Designing a minibinder against an ArsR family transcriptional regulator from Microbacteriaceae

Target sequence: MTHPFEVLAEPIRRRIVEVLAVGEHSAGQLADVIGHEFAVGRTSVSHHLRTLRDNDFVIVAVELSSRLYRLNPEALDQLDESVASLFDLWDQRYGYRYDRDPLPPESTTPRRSHRLHGEGSRLRRQAGMDPWQSR

Starting binder sequence: GNYEYEFEVENKDGEKIKVEIGREDNSVIINILVTEEQAKKIIEKIESKFGDKVEIERDWPPLPDGTIWYTIFLDLKKLQ

The predicted pose of the binder on its target:
Amino acid sequence: MTHPFEVLAEPIRRRIVEVLAVGEHSAGQLADVIGHEFAVGRTSVSHHLRTLRDNDFVIVAVELSSRLYRLNPEALDQLDESVASLFDLWDQRYGYRYDRDPLPPESTTPRRSHRLHGEGSRLRRQAGMDPWQSR
Amino acid sequence: GNYEYEFEVENKDGEKIKVEIGREDNSVIINILVTEEQAKKIIEKIESKFGDKVEIERDWPPLPDGTIWYTIFLDLKKLQ
């Protein structure tokens, strides 16, 4: 699993996500739209779609007449949680002293856990849902 | 390295098969534009050789001429 920020650091992948946020598309439709916009070939678009799928940003739905890609809304939750964790660190910044306080643990996407225990993801999202709430 | 090639091959019946091949690190992606009948023969050979180390996606619906894009994903690390 690649960190959500790294997945979307690629402009082509961000654009695919924007297009799929508006509506479902086949791989051919995405290759046409994205390939024209970025002047890249079909294999480049196929590679990016594979990266998005492998990181749970998109879902492939097979329907009677079509094989369609759609945005996975759980990826939006992961992005929200990633931003919320930075806000949490920012909110705790007061009083930090380099020579006295430990650094925060490294924030990494688990590479080997499936999403896991299920509850873990929801509990983490709930905890970071509104970093501006008073505590 | 990363590279991408596009070419056509001709089968025994004189039909042209469009092929796009790209590689990014250890990922090889092959896009072929073929009829369903041609795809069956190609897919059987690929699955026989690579088994579960290859993933094949079929784009749908077909183009107006009856051809279909197939995307073949091969992870070179899985071939070790």

All structures and binding outcomes described here come from computer prediction, and none has been measured.

1. The binder mutation p.Arg58Val, in strand 4, leaves computed binding about the same. Arginine only grazes target Arg67, as does valine, so little seems to depend on this side chain. Neighboring binder Asp59 loses a hydrogen bond to the backbone of target Ala27 at no evident cost. The starting sequence remains the best design so far.

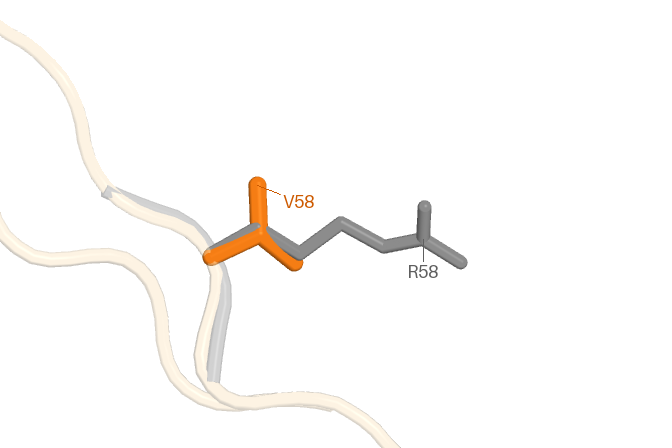
Position 58 of the binder in p.Arg58Val, with the old side chain gray and the new one orange; target residues, blue in these close-ups, are too distant to appear here. Throughout, dashed lines are the polar contacts of just the one model drawn; only those that persist from model to model count as bonds in the text.

2. With p.Gly22Lys + p.Asn31Gly + p.Glu55Asn, in strands 2, 3 and 4, computed binding goes down. The variant cannot be placed on the target with confidence. Glycine removes a side chain that lay against target Arg42 and Thr43 and hydrogen-bonded to Ser46, while asparagine lacks the charge that paired Glu55 with target Arg50 and Arg53. Lysine adds bulk near target Thr43. Any of these could be responsible, and none is kept.

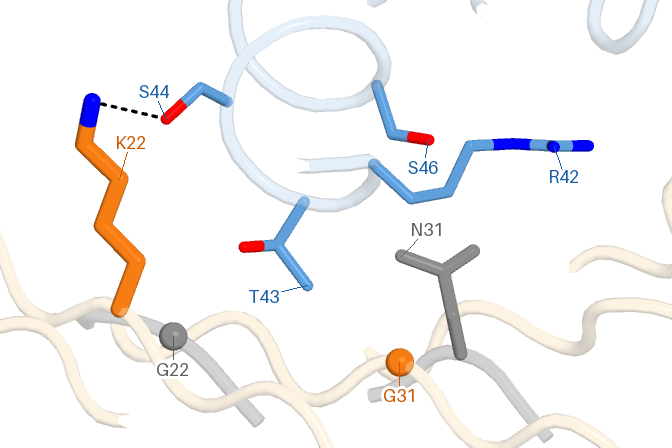
Binder mutations p.Asn31Gly and p.Gly22Lys beside target Arg42, Thr43, Ser44 and Ser46.

3. The strand 2 mutation p.Glu24Phe gives a far better predicted binder. Glutamate touched and hydrogen-bonded to target His47, whereas phenylalanine lies across Thr43, Ser44 and His47 on the same target helix. Binder Asn31 also gains a hydrogen bond to the backbone of target Thr43. Covering this patch with a broad, nonpolar ring is apparently worth more than the lost polar bond. This becomes the best design so far.

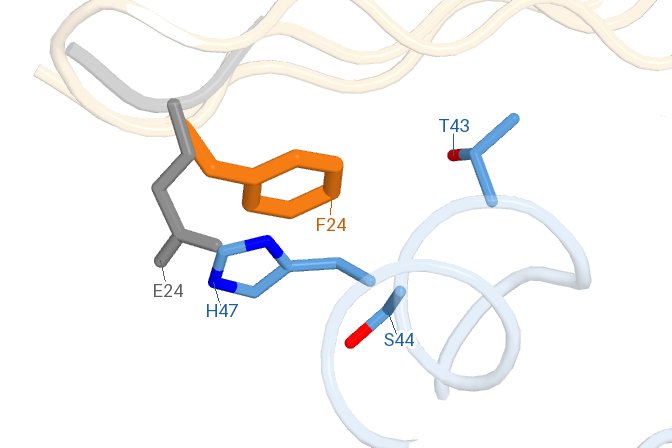
Binder mutation p.Glu24Phe with target Thr43, Ser44 and His47.

4. At the same position, p.Phe24Leu scores far below the best design so far in predicted binding. Leucine still meets target Ser44 and His47 but no longer reaches Thr43. Binder Glu4 loses contact with target Gly41, binder Ile29 loses contact with target Ser46, and the backbone hydrogen bond that Asn31 had gained disappears. Hydrophobicity alone seems insufficient, which points to the size and flat shape of the ring. Phe24 stays.

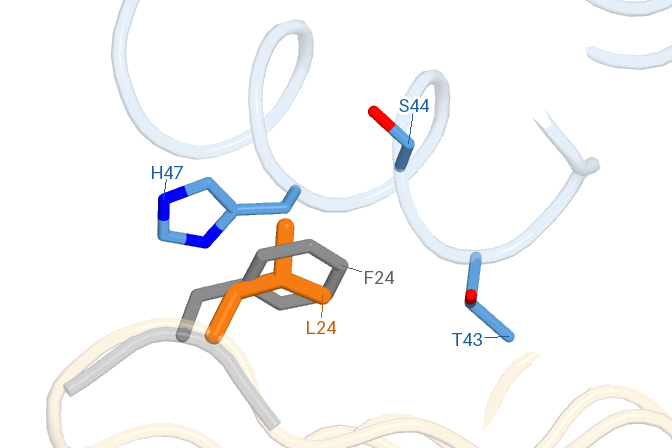
Binder mutation p.Phe24Leu with target Thr43, Ser44 and His47.

5. Shortening an acid in strand 4 with p.Glu57Asp is predicted to be damaging. Aspartate exchanges a hydrogen bond to target Tyr69 for a salt bridge with target Arg53, which binder Glu55 now loses. Binder Asn31 parts from target Arg42 and the Thr43 backbone. Binder Glu20 and Asp59 gain salt bridges with target Arg42 and Arg67, respectively, but these evidently do not compensate. Reach appears to matter as well as charge, and Glu57 is retained.

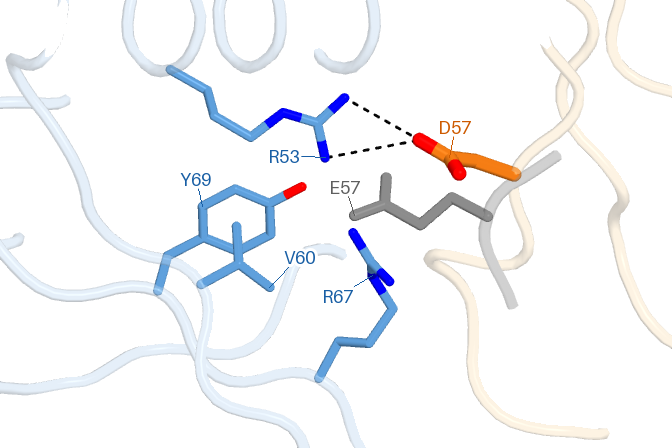
Binder mutation p.Glu57Asp among target Arg53, Val60, Arg67 and Tyr69.

6. The variant p.Ile29Thr + p.Pro61Tyr + p.Phe73Gln underperforms badly in silico. In strand 3, isoleucine spanned target Thr43, Ser46 and His47, while threonine touches only Thr43. In strand 5, glutamine keeps the contact with target Arg50 and adds a hydrogen bond to the Ser46 backbone. Neither residue at loop position 61 holds a steady contact, yet nearby binder Trp60 shifts from target Ser65 to Leu68. Lost nonpolar surface or a reshaped loop could explain the decline. All three mutations are dropped.

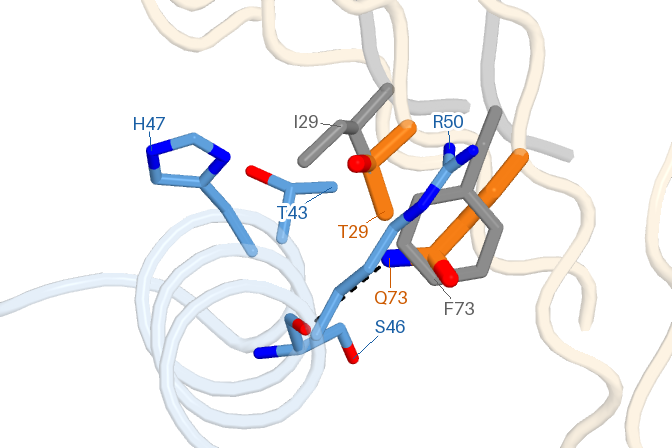
Binder mutations p.Ile29Thr and p.Phe73Gln facing target Thr43, Ser46, His47 and Arg50.

7. Computed binding goes down sharply with p.Glu4Asp + p.Phe24Leu + p.Asp59Ser, and the variant is discarded. No reliable bound arrangement emerges. Binder Glu4, in strand 1, had hydrogen-bonded to target Thr43 and the backbones of Gly41 and Ser44, which a shorter acid may struggle to reach. Binder Asp59, in a loop, had touched target Ala27 and bonded to the Gly28 backbone. Because Leu24 was very costly alone, the effects of the other two mutations remain uncertain.

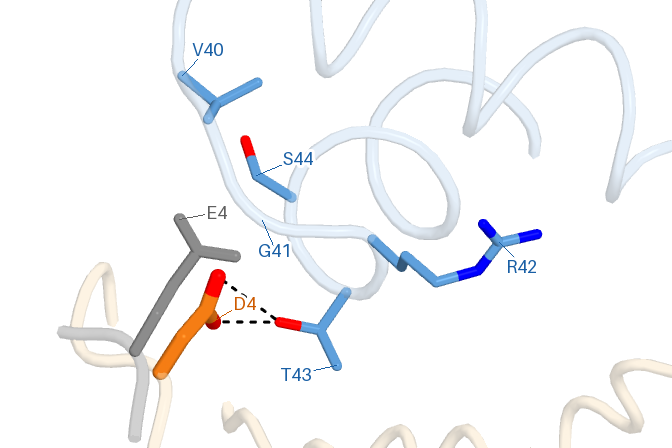
Binder mutation p.Glu4Asp beside the target segment from Val40 to Ser44.

8. Combining p.Glu4His + p.Arg58Glu + p.Thr71Asn yields a much poorer predicted binder. Histidine merely brushes target Thr43, giving up the hydrogen bonds of Glu4. Position 58 still bonds to target Arg67 through its own backbone, and position 71, in strand 5, stays at the fringe of the interface. A new salt bridge from binder Asp59 to target Arg42 does not rescue the variant. Loss of Glu4 is the likeliest cause, though it is not isolated. Nothing is carried forward.

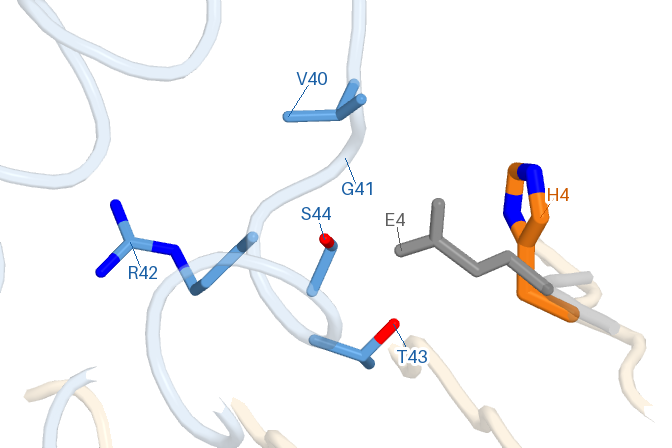
Binder mutation p.Glu4His with target Val40, Gly41, Arg42, Thr43 and Ser44.

9. The charge reversal p.Glu55Arg is predicted to be severely damaging. Glutamate formed salt bridges with target Arg50 and Arg53, which project from the same side of a helix. Arginine would bring a positive charge to this already positive patch, and repulsion probably explains why no confident complex is obtained. Glu55 stays.

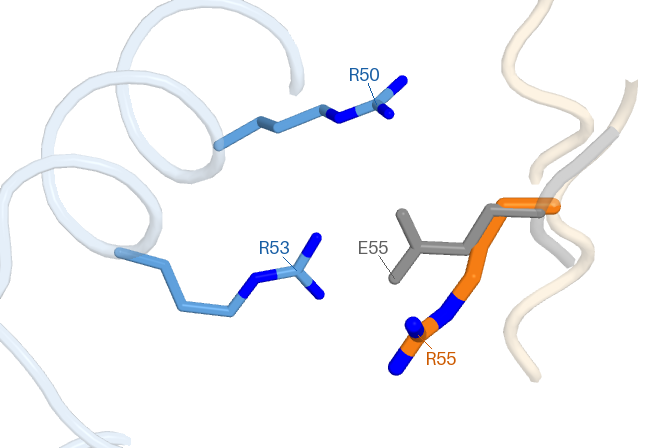
Binder mutation p.Glu55Arg near target Arg50 and Arg53, with the variant overlaid on the earlier design's pose.

10. The variant p.Glu20Arg + p.Ser27Gly + p.Glu55Arg scores far below the best design so far in the prediction. Again its position on the target is unresolved. Binder Glu20, in strand 2, had hydrogen-bonded to the backbone of target Arg42, while binder Ser27, in strand 3, only skimmed target His47. Arg55 is enough to account for the result, so little is learned about its companions. All are set aside.

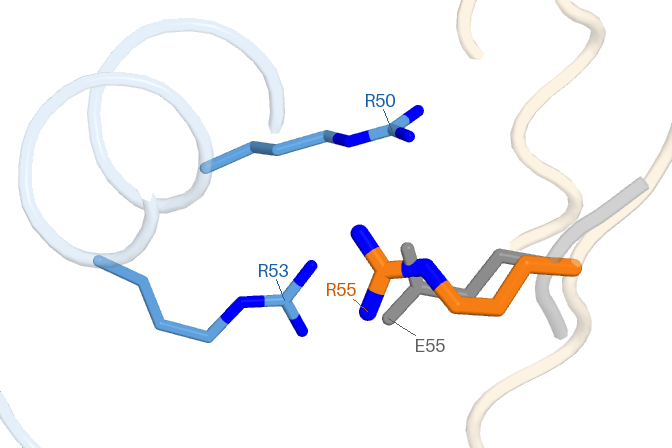
Binder mutation p.Glu55Arg from this triple variant, superimposed on the earlier design's pose beside target Arg50 and Arg53.

11. With p.Phe24His + p.Ile29Ala, computed binding goes down a long way. Histidine is aromatic but smaller and more polar than phenylalanine, and like leucine it meets target Ser44 and His47 while missing Thr43. Alanine keeps target Thr43 and His47 but loses Ser46. New hydrogen bonds from binder Ser27 to target Arg50 and from binder Asn31 to target Ser46 seem a poor exchange for the thinner nonpolar cover on this helix. Neither mutation is adopted.

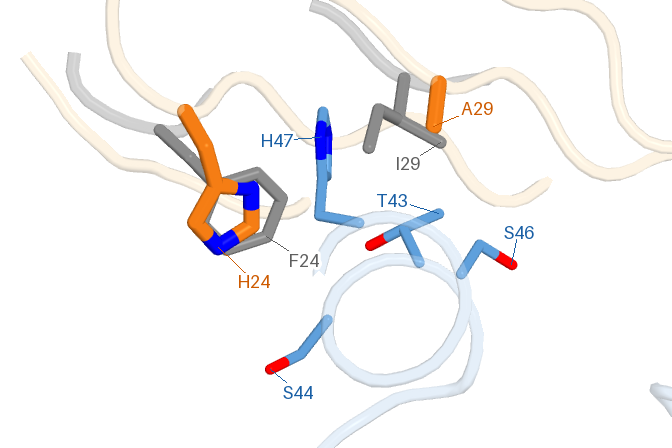
Binder mutations p.Phe24His and p.Ile29Ala against target Thr43, Ser44, Ser46 and His47.

12. The mutation p.Glu55Gln underperforms in silico. Glutamine has nearly the shape of glutamate but no charge, and a hydrogen bond to target Arg50 replaces the salt bridges with Arg50 and Arg53. Binder Glu57 also loses its bond to target Tyr69. Since neutralizing position 55 costs less than reversing its charge, electrostatics is the natural explanation. The glutamate is kept.

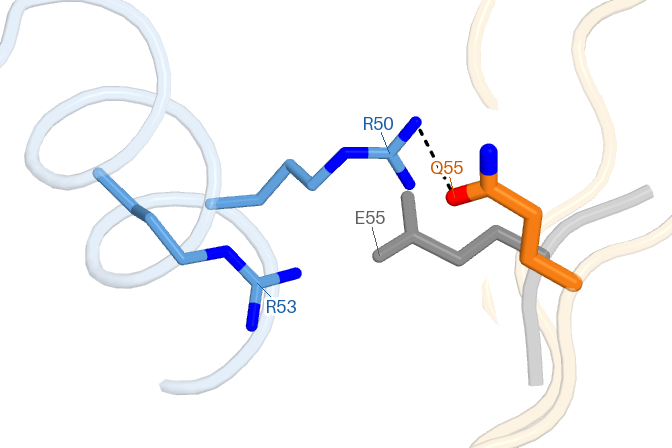
Binder mutation p.Glu55Gln opposite target Arg50 and Arg53.

13. A poorer predicted binder results from p.Phe24Gln + p.Glu57Asp + p.Trp60Phe. Glutamine at 24 touches only target His47, and Asp57 again trades target Tyr69 for Arg53. In the loop, tryptophan rested on target Ser65 and Ser66 and bonded to the Ser65 backbone, whereas phenylalanine settles against target Ala27, Gly28 and Arg42. The first two changes resemble earlier losses, leaving the merit of Phe60 open. The best design so far is unchanged.

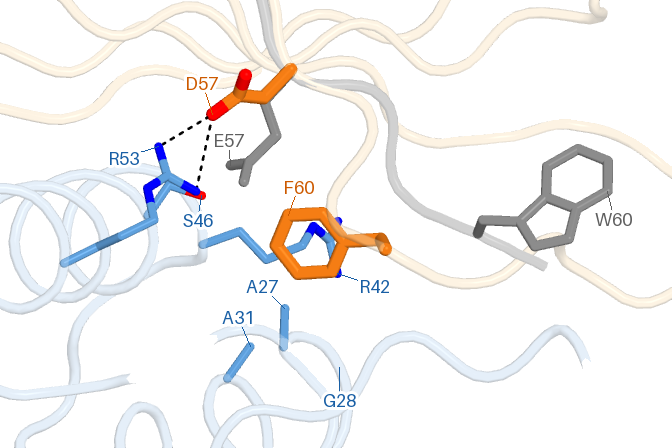
Binder mutations p.Trp60Phe and p.Glu57Asp with target Ala27, Gly28, Ala31, Arg42, Ser46 and Arg53, the old binder being overlaid on the new pose.

14. The pair p.Asn31Ser + p.Arg58Val is predicted to be advantageous. Serine keeps the contact with target Arg42 but loses the hydrogen bond to the Thr43 backbone, and Val58 only grazes target Arg67. Binder Asp59 gains a salt bridge with target Arg42, while binder Trp60 lets go of target Ser65. The smaller residue at 31 may give Arg42 room to pair with Asp59. Val58 was neutral in the starting design, but neither mutation is tested alone on this background. Both enter the best design so far.

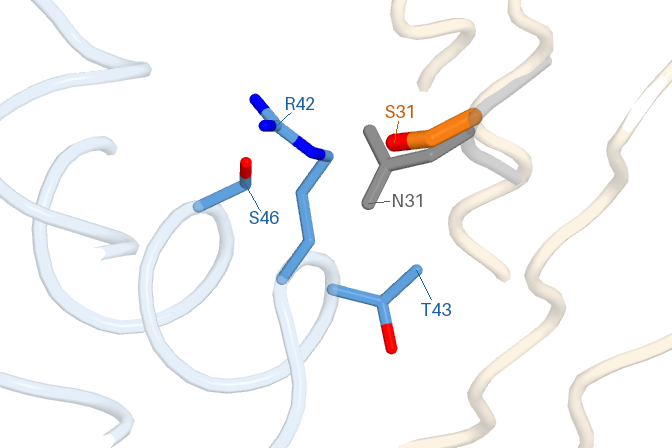
Binder mutation p.Asn31Ser near target Arg42, Thr43 and Ser46.

15. Trimming the same strand 3 position with p.Ser31Ala is predicted to be tolerated, with essentially no change. Alanine rests against target Arg42 just as serine does. The hydroxyl therefore seems dispensable, consistent with a site that mainly needs a small side chain. With nothing gained, Ser31 stays.

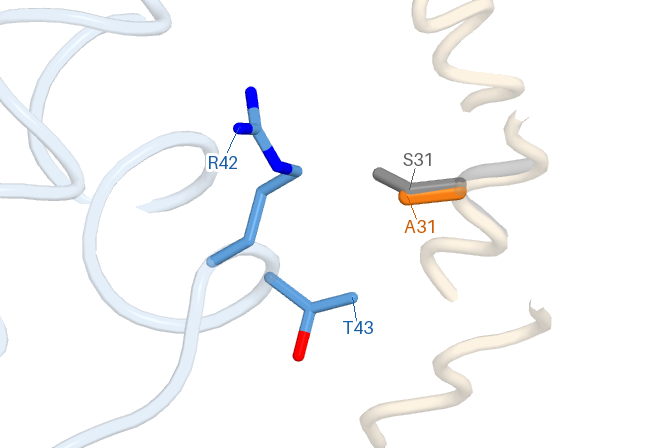
Binder mutation p.Ser31Ala next to target Arg42 and Thr43.

16. Computed binding goes up with p.Glu6Lys + p.Ile29Val + p.Ile68Val. Lys6, in strand 1, comes just within reach of target Gly41, where glutamate had no steady contact. Val29 keeps target Thr43 but gives up Ser46 and His47, and position 68, in strand 5, makes no lasting target contact before or after. The contacts do not explain the gain, and no single mutation can be credited. All three join the best design so far.

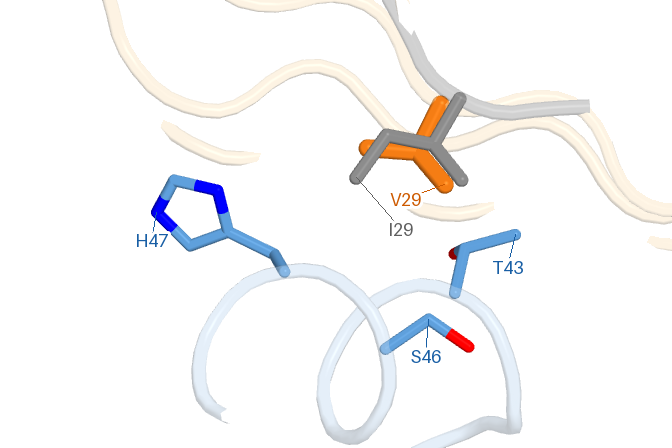
Binder mutation p.Ile29Val with target Thr43, Ser46 and His47.

17. The variant p.Ile21Ala + p.Phe24Met + p.Phe73Ile scores below the best design so far in predicted binding. Methionine reaches target Thr43, Ser44 and His47 as phenylalanine did, though a flexible chain may cover them less well. Ile73 keeps target Arg50 but loses Ser46, and binder Glu57 loses its salt bridge with target Arg53. Position 21, in strand 2, remains marginal to the interface, although alanine could weaken the binder's own packing. The causes cannot be separated, and the variant is dropped.

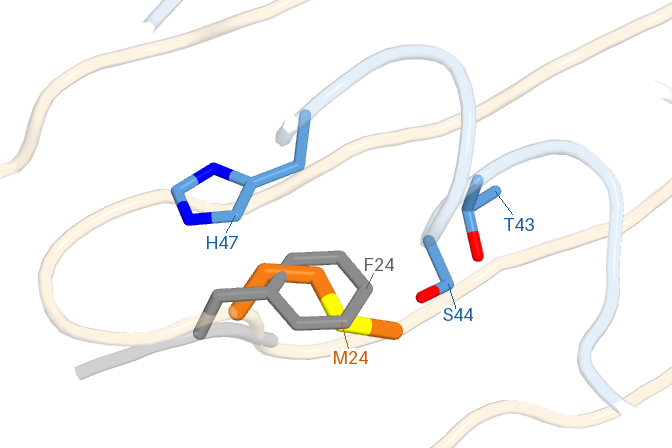
Binder mutation p.Phe24Met over target Thr43, Ser44 and His47.

18. Introducing p.Glu4Leu + p.Ser31Asp + p.Val58Ser makes a far poorer predicted binder. The leucine side chain cannot form hydrogen bonds and only skims target Thr43. Asp31 gains a salt bridge with target Arg42 and a hydrogen bond to Thr43, while Ser58 stays peripheral. Binder Glu20 switches from the backbone of target Arg42 to its charged group, and binder Asp59 takes over target Tyr69 from Glu57. The new charge pairs apparently cannot offset the lost Glu4 network and these rearrangements. No mutation is kept.

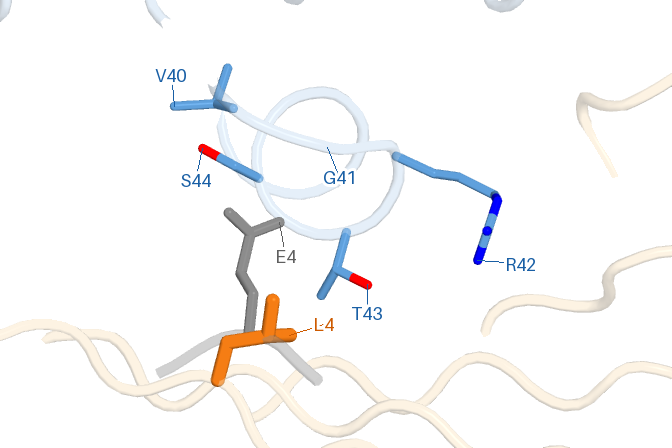
Binder mutation p.Glu4Leu alongside the target segment from Val40 to Ser44.

19. Replacing three acids through p.Glu4Pro + p.Glu55Phe + p.Asp59Val is predicted to be strongly damaging. Proline loses the hydrogen bonds around target Gly41, Thr43 and Ser44. Phenylalanine leans on target Arg50 but cannot make salt bridges. Valine gives up the bonds to target Gly28 and Arg42, retaining only glancing contacts with Ala27, Ser46, Arg67 and Tyr69. Nonpolar residues seem ill suited to these polar sites, though their separate costs are unknown. The variant is not adopted.

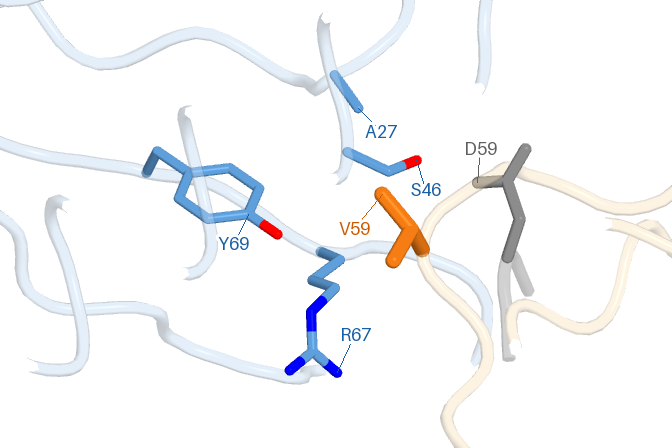
Binder mutation p.Asp59Val with target Ala27, Ser46, Arg67 and Tyr69, the old binder being overlaid on the new pose.

The best design overall is variant 16, which carries p.Glu6Lys + p.Glu24Phe + p.Ile29Val + p.Asn31Ser + p.Arg58Val + p.Ile68Val. It far outperforms the starting design in silico, and its interface is predicted with confidence.

Final binder sequence: GNYEYKFEVENKDGEKIKVEIGRFDNSVVISILVTEEQAKKIIEKIESKFGDKVEIEVDWPPLPDGTVWYTIFLDLKKLQ

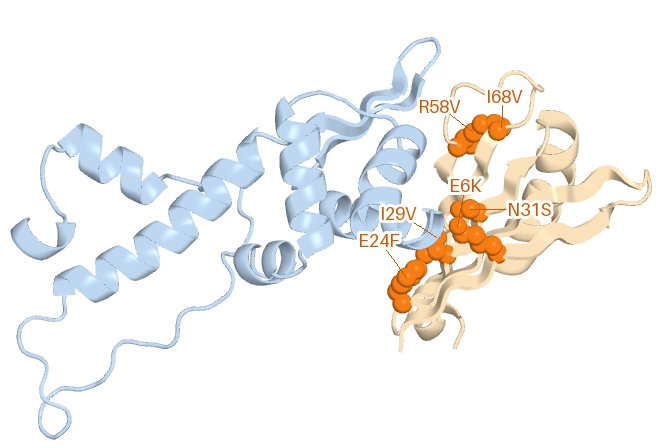
The final complex, with the target pale blue, the binder pale orange and the side chains that differ from the start shown as orange spheres.

For this target, the predictions favor a binder that lays its strands against the helix running from target Arg42 to Arg53, combining an aromatic contact with well-placed acids. The best evidence from single mutations supports phenylalanine at binder position 24, covering target Thr43, Ser44 and His47, glutamate at 55, paired with target Arg50 and Arg53, and glutamate at 57, reaching target Arg53, Arg67 and Tyr69. Binder Glu4, bonded around the start of that helix, also appears important. Every variant that replaces it is a much poorer predicted binder, although each carries other mutations.

A small residue, serine or alanine, suits binder position 31 beside target Arg42, and valine at 29 accommodates target Thr43. Binder Glu20, Asp59 and Trp69 also engage target Arg42, binder Trp60 and Pro61 rest on target Ser66, and binder Phe73 covers target Ser46 and Arg50, but none of these is tested alone. Position 58 accepts arginine or valine.

The predictions disfavor smaller or more polar replacements for Phe24, a shorter acid at 57, and a neutral or, above all, positive residue at 55. They also give no reason to add salt bridges at the expense of existing contacts, since several variants gain such pairs and still lose computed binding.